# Designing a minibinder against ComFB

The target was the competence protein ComFB from Eubacteriales, possibly a single domain of it. Its binding site was a mostly helical surface rich in methionine and aromatic side chains, with several charged residues as well.

Target sequence: MIMLNMFIKSMQLDEEKRIVVVIQDAIAEYFLKDESKKMLKDMAQKSLGDAFIKLEVAKTSFRVTVTEGTEEESMKTIEAEIMKAIEMAMSFMSQMNPDKQ

Starting binder, 64 residues: NEEEEEEPYSPEEEEEILRRFERLVKSPRGFLAGTLVVAIMHENGMALRLARKRERAAERAARA

Structure prediction before any mutation:
């Protein structure tokens, strides 16, 4: 729960029922670049499968359009994927900073 | 009172870290994790550089 907020500020549906994920400012500068768009799309297609329709990337957010009726399940899937990425980052960082005491 | 704590890793350790990072970012999930790692490391490095810049500026002003 708290670890998810290391990556995102919020995840909710907009008026057009797109899933809007707002990224923490410190992360957005590195995460939402042109190079990252392809990886985000690939991840969305693999994780959401046939529910995935479209990914739109903005400066501090991205929006995912999914098949009607799959919005809530897709939000849970996106959340789980972000958590897995956070866990990988923390594990990597732990290996870089071993105990020195 | 350690004035020389600017090098946390040896050259061999840095090379191993880079190899692990290259393996990390080969997958889409690993790439996302890598962007988080880079953001954390860069933010920490930027904060340190700004502190040193202010310190040097203050030292030059004192000499003038």
């Amino acid at each position: 729960m708290i670890m998810l907020n290391m990556f995102i500020k919020s995840m909710q549906l907009d008026e057009e029922k797109r899933i809007v994920v707002v990224i923490q400012d410190a992360i957005a500068e590195y995460f939402l670049k042109d190079e990252s768009k392809k990886m985000l799309k690939d991840m969305a297609q693999k994780s959401l499968g046939d529910a995935f329709i479209k990914l739109e990337v903005a400066k501090t957010s991205f929006r995912v359009t999914v098949t009607e009726g799959t919005e809530e399940e897709s939000m849970k899937t996106i959340e789980a994927e972000i958590m897995k990425a956070i866990e990988m980052a923390m594990s990597f960082m732990s290996q870089m900073n071993p105990d020195k005491q | 009172n350690e004035e020389e704590e600017e090098e946390p890793y040896s050259p061999e350790e840095e090379e191993e870290i880079l190899r692990r990072f290259e393996r990390l970012v080969k997958s889409p999930r690993g790439f996302l994790a890598g962007t988080l790692v880079v953001a954390i490391m860069h933010e920490n490095g930027m904060a340190l550089r700004l502190a040193r810049k202010r310190e040097r500026a203050a030292e030059r002003a004192a000499r003038a």

The binder's second helix initially made most of the contacts, lying against target residues including Y30, F31, M39 and A89. Its first helix met the target around F92 and M96. All structures and binding changes described here came from computation, and none was measured.

Variant 1. With S10T, L32A and A58L, predicted engagement of the target intensified. In helix 2, binder L32 had touched target F31, L40 and M43, whereas the smaller alanine met target F7 and F31. Binder F31 and L36 gained contacts, although A39 and H42 stopped packing against target Y30. Less bulk may have let the helix settle differently, but the other changes could have contributed despite making no steady contact. All three were carried forward as the running best.

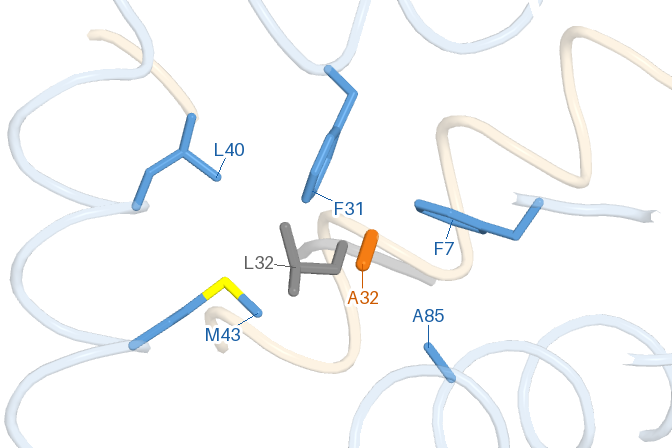
L32A near target F7, F31, L40 and M43, with the old side chain gray, the new one orange and target residues blue. Only one of the repeated predictions is pictured each time, with dashes for its possible hydrogen bonds; some don't hold up in repeat predictions, and the text doesn't count them.

Variant 2. The computed binding call for P28E, R29F and A32L was a large loss. Binder P28 had rested against target M39 and M43, while R29 had formed a salt bridge with target E81. The variant could not be placed reliably on the target. Putting charge beside methionines, removing the salt bridge and restoring bulk at position 32 were all plausible causes.

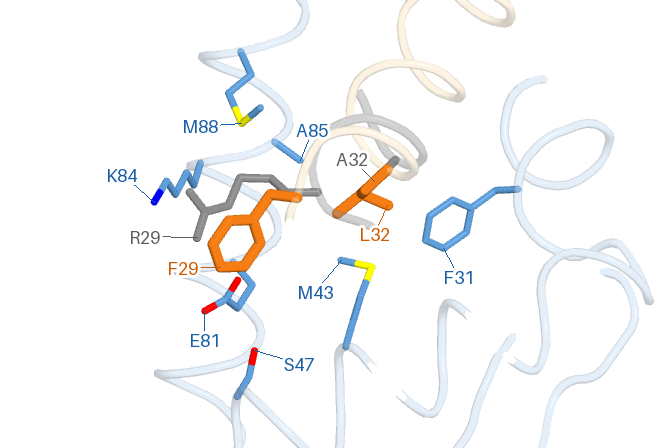
R29F and A32L with target F31, M43, E81, K84 and M88.

Variant 3. Relative to the running best, R20Q seemed to strongly disfavor complex formation in the model. Binder R20, in helix 1, had only grazed target F92 and Q95, yet glutamine left no dependable bound structure. Such light contacts did not explain so large an effect.

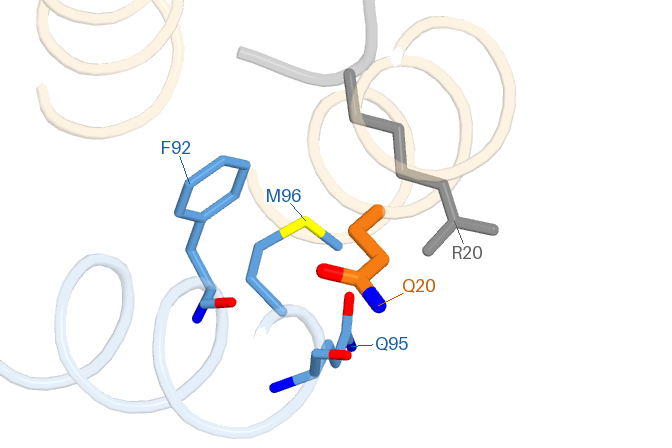
R20Q overlaid on the earlier design's pose, beside target F92, Q95 and M96.

Variant 4. Under L24M and A47M, predicted affinity for the target went up. Binder M24 kept the leucine's contacts with target M88 and F92. Loop position 47, previously without a steady partner, now brushed target M96, which binder R54 also reached. Flexible methionines may have fitted this greasy patch better, though neither was tested alone. Both joined the running best.

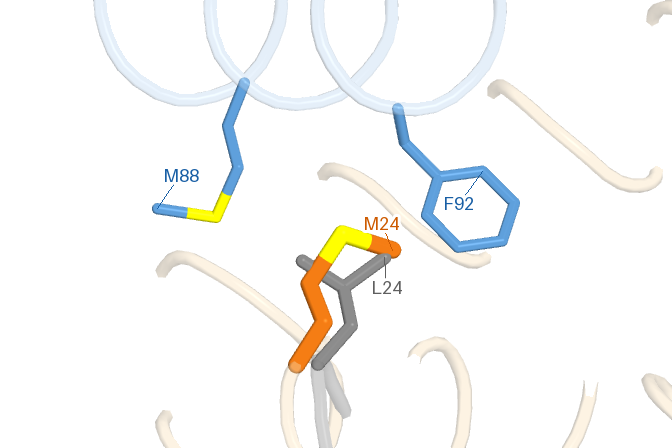
L24M beside target M88 and F92.

Variant 5. The binder with H42R was expected to bind about as avidly as the running best. Histidine and arginine each hydrogen-bonded to target Y30 from helix 2, suggesting that either could fill this role. The change was not kept.

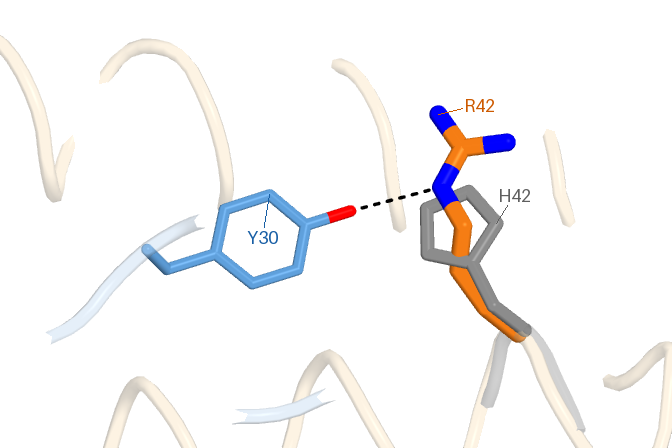
H42R beside target Y30.

Variant 6. Per the model, I17R with A62D probably lowered affinity sharply. Binder I17 had lain against target M96, and A62, in helix 3, against target E35. No convincing complex emerged. Arginine may have spoiled a nonpolar contact, or aspartate may have repelled the target's glutamate.

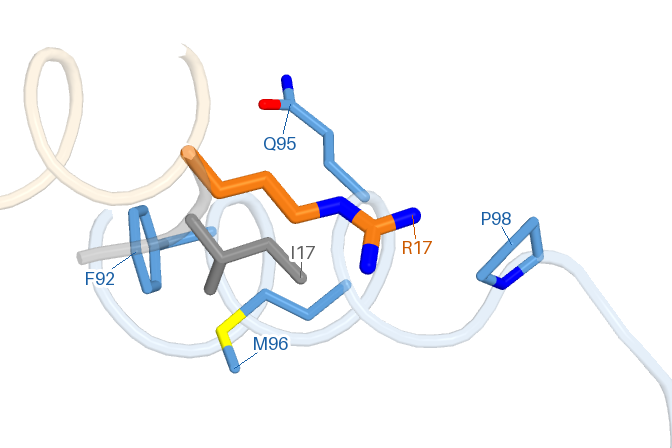
I17R with target F92, Q95, M96 and P98.

Variant 7. With I17L, A33Y and L58R, modelled engagement of the target waned markedly. Binder A33 had nestled against target A85, M88 and A89, while I17 had touched target M96 and L58 target Y30. The new arrangement was too uncertain to read. Tyrosine may have overfilled the close-packed space at position 33, but its effect was not isolated.

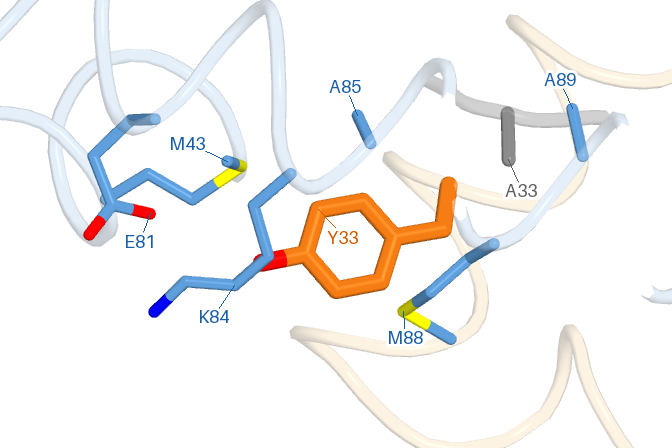
A33Y among target residues including A85, M88 and A89.

Variant 8. The predicted binding call for F31Y, V37I and M41A was a gain. Binder Y31 preserved the ring's packing against target F31, S36 and M39 and added hydrogen bonds to target S36 and the backbone of Y30. Binder I37 retained the valine's partners, target A89, F92 and M93, and position 41 had no steady contact before or after. The new hydroxyl was an appealing explanation, though the changes came together. All three entered the running best, even as binder A33 lost touch with target A85.

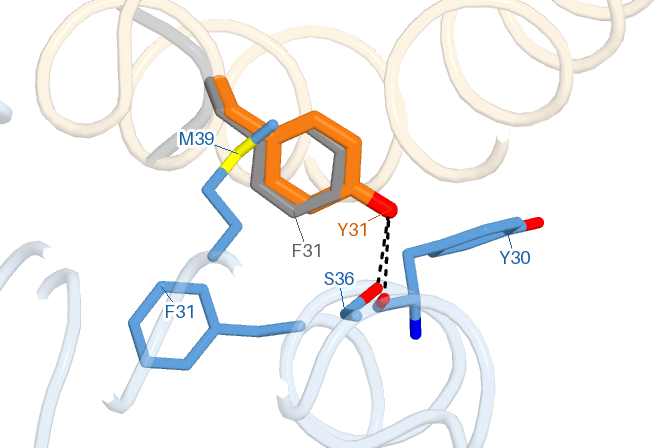
Binder F31Y with target Y30, F31, S36 and M39.

Variant 9. Relative to the running best, A39V with H42F was predicted to disfavor complex formation heavily. Binder A39 had sat against target A26 and I27, and H42 had only skimmed target Y30. No reliable placement was found. Branched valine may have crowded a tight spot, although phenylalanine could also have been responsible.

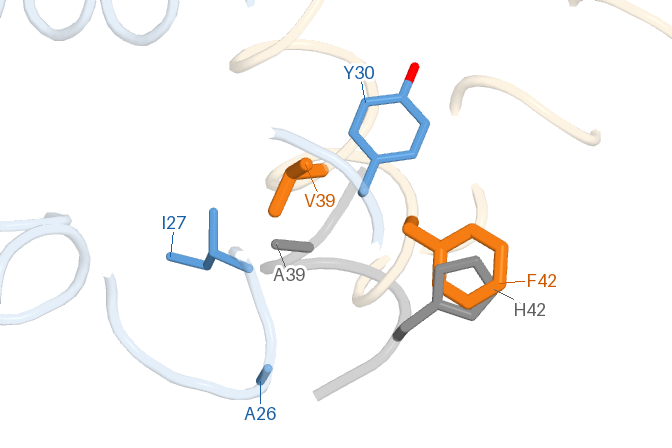
A39V and H42F with target A26, I27 and Y30.

Variant 10. Under Y31I and L36Y, computed affinity went down steeply. Binder L36 had occupied a hydrophobic pocket lined by target M6, F7, I27, I86 and A89. The variant's contacts could not be established, but isoleucine removed the ring and hydrogen-bonding hydroxyl at position 31, while tyrosine added bulk and polarity at 36.

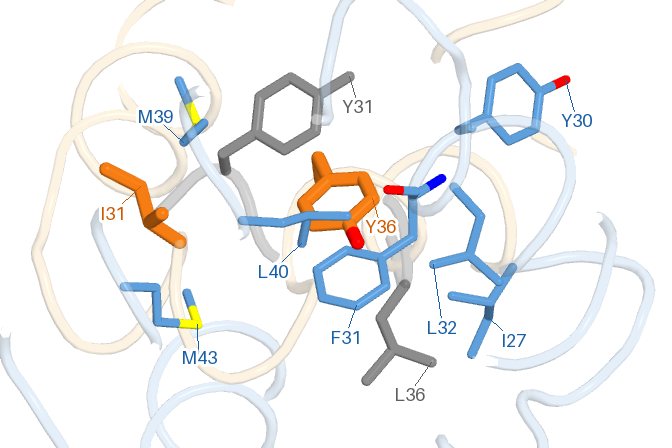
L36Y and Y31I overlaid on the earlier design's pose, with target I27, Y30, F31 and M39.

Variant 11. The binder with L36Y alone was expected to bind far less avidly than the running best. Again there was no trustworthy complex, so replacing this leucine was damaging even with binder Y31 intact. The nonpolar pocket probably could not accommodate a large, hydroxyl-bearing ring.

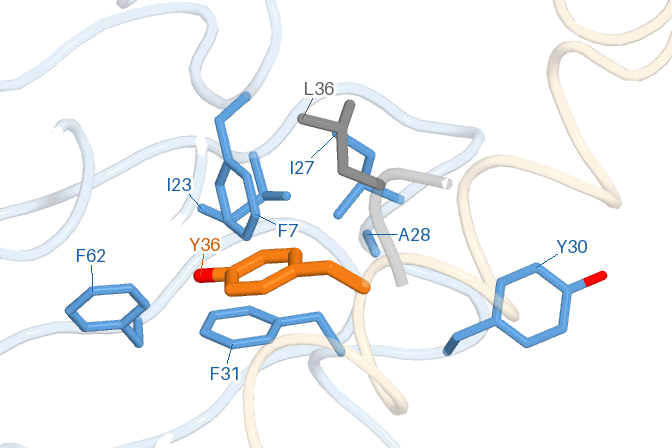
L36Y overlaid on the earlier design's pose, with target F7, I23, I27 and F31.

Variant 12. Per the model, I17L, A39L and A62K probably cut affinity greatly. The original side chains had met target M96, the A26 and I27 pair, and E35, respectively, but their replacements could not be located with confidence. Lysine might have suited the nearby glutamate. As in variant 9, enlarging binder A39 was a suspect, though an unproven one.

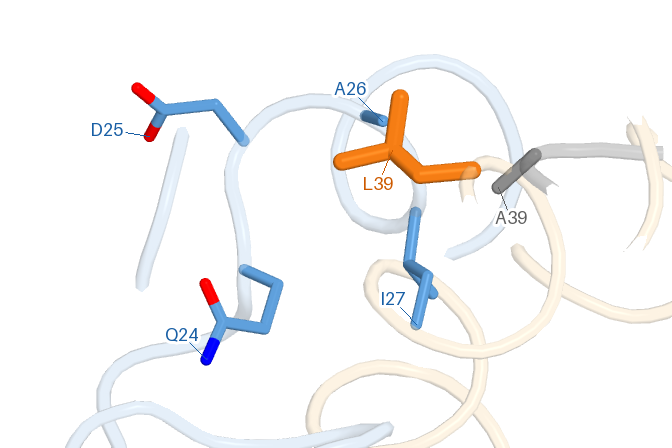
A39L overlaid on the earlier design's pose, beside target Q24, D25, A26 and I27.

Variant 13. With M24L and R29F, predicted engagement fell away sharply. Binder M24 had contacted target M88 and F92, while R29 had paired with target E81 and lain along K84, A85 and M88. The binding geometry became uncertain. Since earlier designs had tolerated leucine at 24, and variant 2 also carried R29F, losing the arginine seemed the likelier cause.

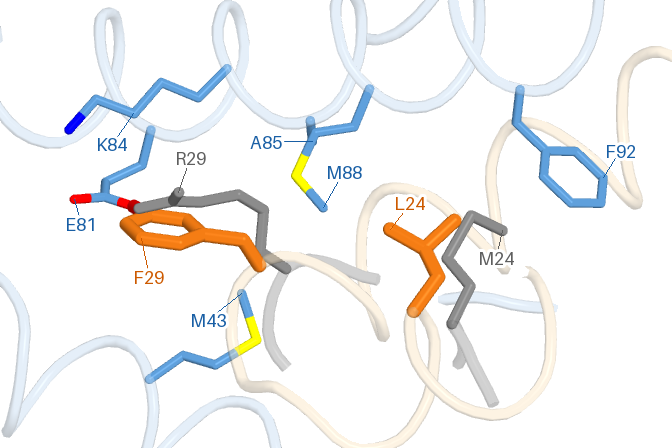
R29F and M24L with target E81, K84, M88 and F92.

Variant 14. The modelled binding call for A32F and H42I was a large loss. Binder F32 kept contact with target F31 and traded target F7 for M39, L40 and M43, while binder I42 packed against target Y30. However, binder Y31 and E55 both lost their hydrogen bonds to that tyrosine. The added bulk may have shifted the binder, gaining local packing at the expense of polar contacts.

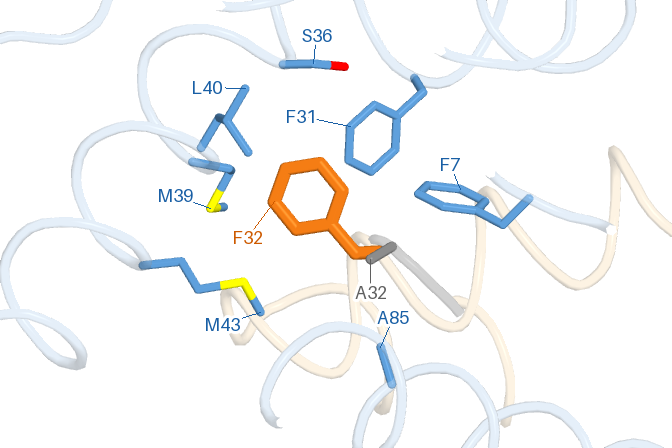
A32F with target F7, F31, M39, L40 and M43.

Variant 15. Relative to the running best, I17L alone seemed to favor complex formation in the model. Isoleucine had touched target F92 and M96. Leucine touched only M96, against which binder M47 now packed too. The differently branched side chain may have let its neighbors settle better. This became the running best, and suggested that the losses in variants 7 and 12 arose from their other changes.

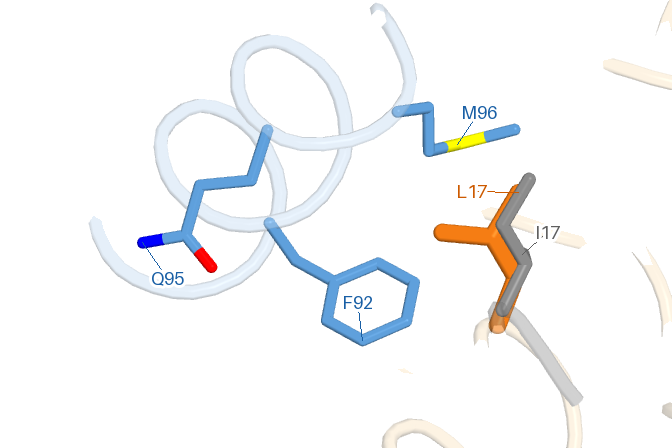
I17L with target F92, Q95 and M96.

Variant 16. Under E16R and R23E, predicted affinity held roughly steady. Neither helix 1 position made lasting contact with the target before or after. A salt bridge appeared between binder R63 and target E35 without evident benefit, and the changes were not kept.

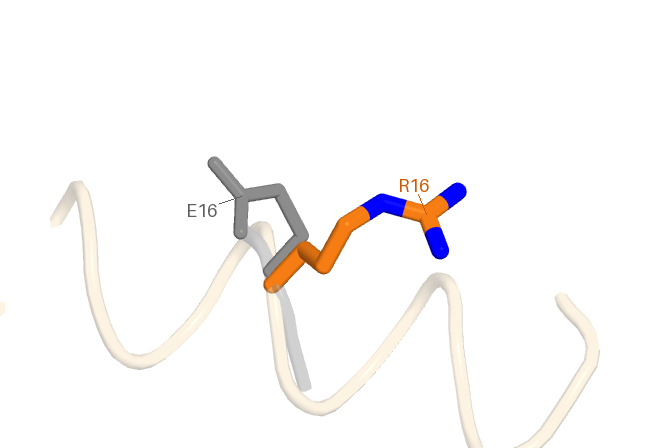
E16R, with no target residue close enough to be drawn.

The best design overall was variant 15, predicted to bind far better than the start. It carried S10T, I17L, L24M, F31Y, L32A, V37I, M41A, A47M and A58L.

Final sequence: NEEEEEEPYTPEEEEELLRRFERMVKSPRGYAAGTLIVAIAHENGMMLRLARKRERALERAARA

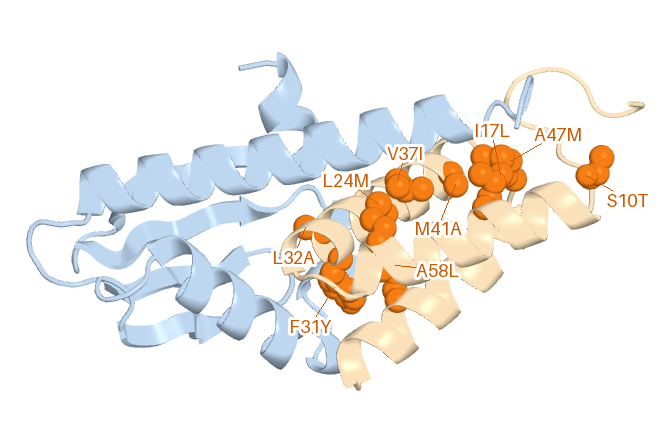
The final complex, with the target pale blue, the binder pale orange and side chains that differ from the start as orange spheres.

The predictions favored a binder whose second helix carried the interface with closely fitted nonpolar side chains: leucine at 36 in the hydrophobic pocket, isoleucine at 37 and alanines at 32, 33 and 39. Polar anchors accompanied them, with binder R29 pairing with target E81, Y31 bonding to target S36 and E55 to target Y30. Around target M88, F92 and M96, the favored binder offered leucine at 17, phenylalanine at 21 and methionines at 24 and 47.

The clearest things to avoid in the binder were tyrosine at 36 and glutamine in place of R20, each a large predicted loss on its own. Combined changes also argued, less directly, against enlarging the three alanines, replacing R29 with phenylalanine, or placing charge against the target's methionines.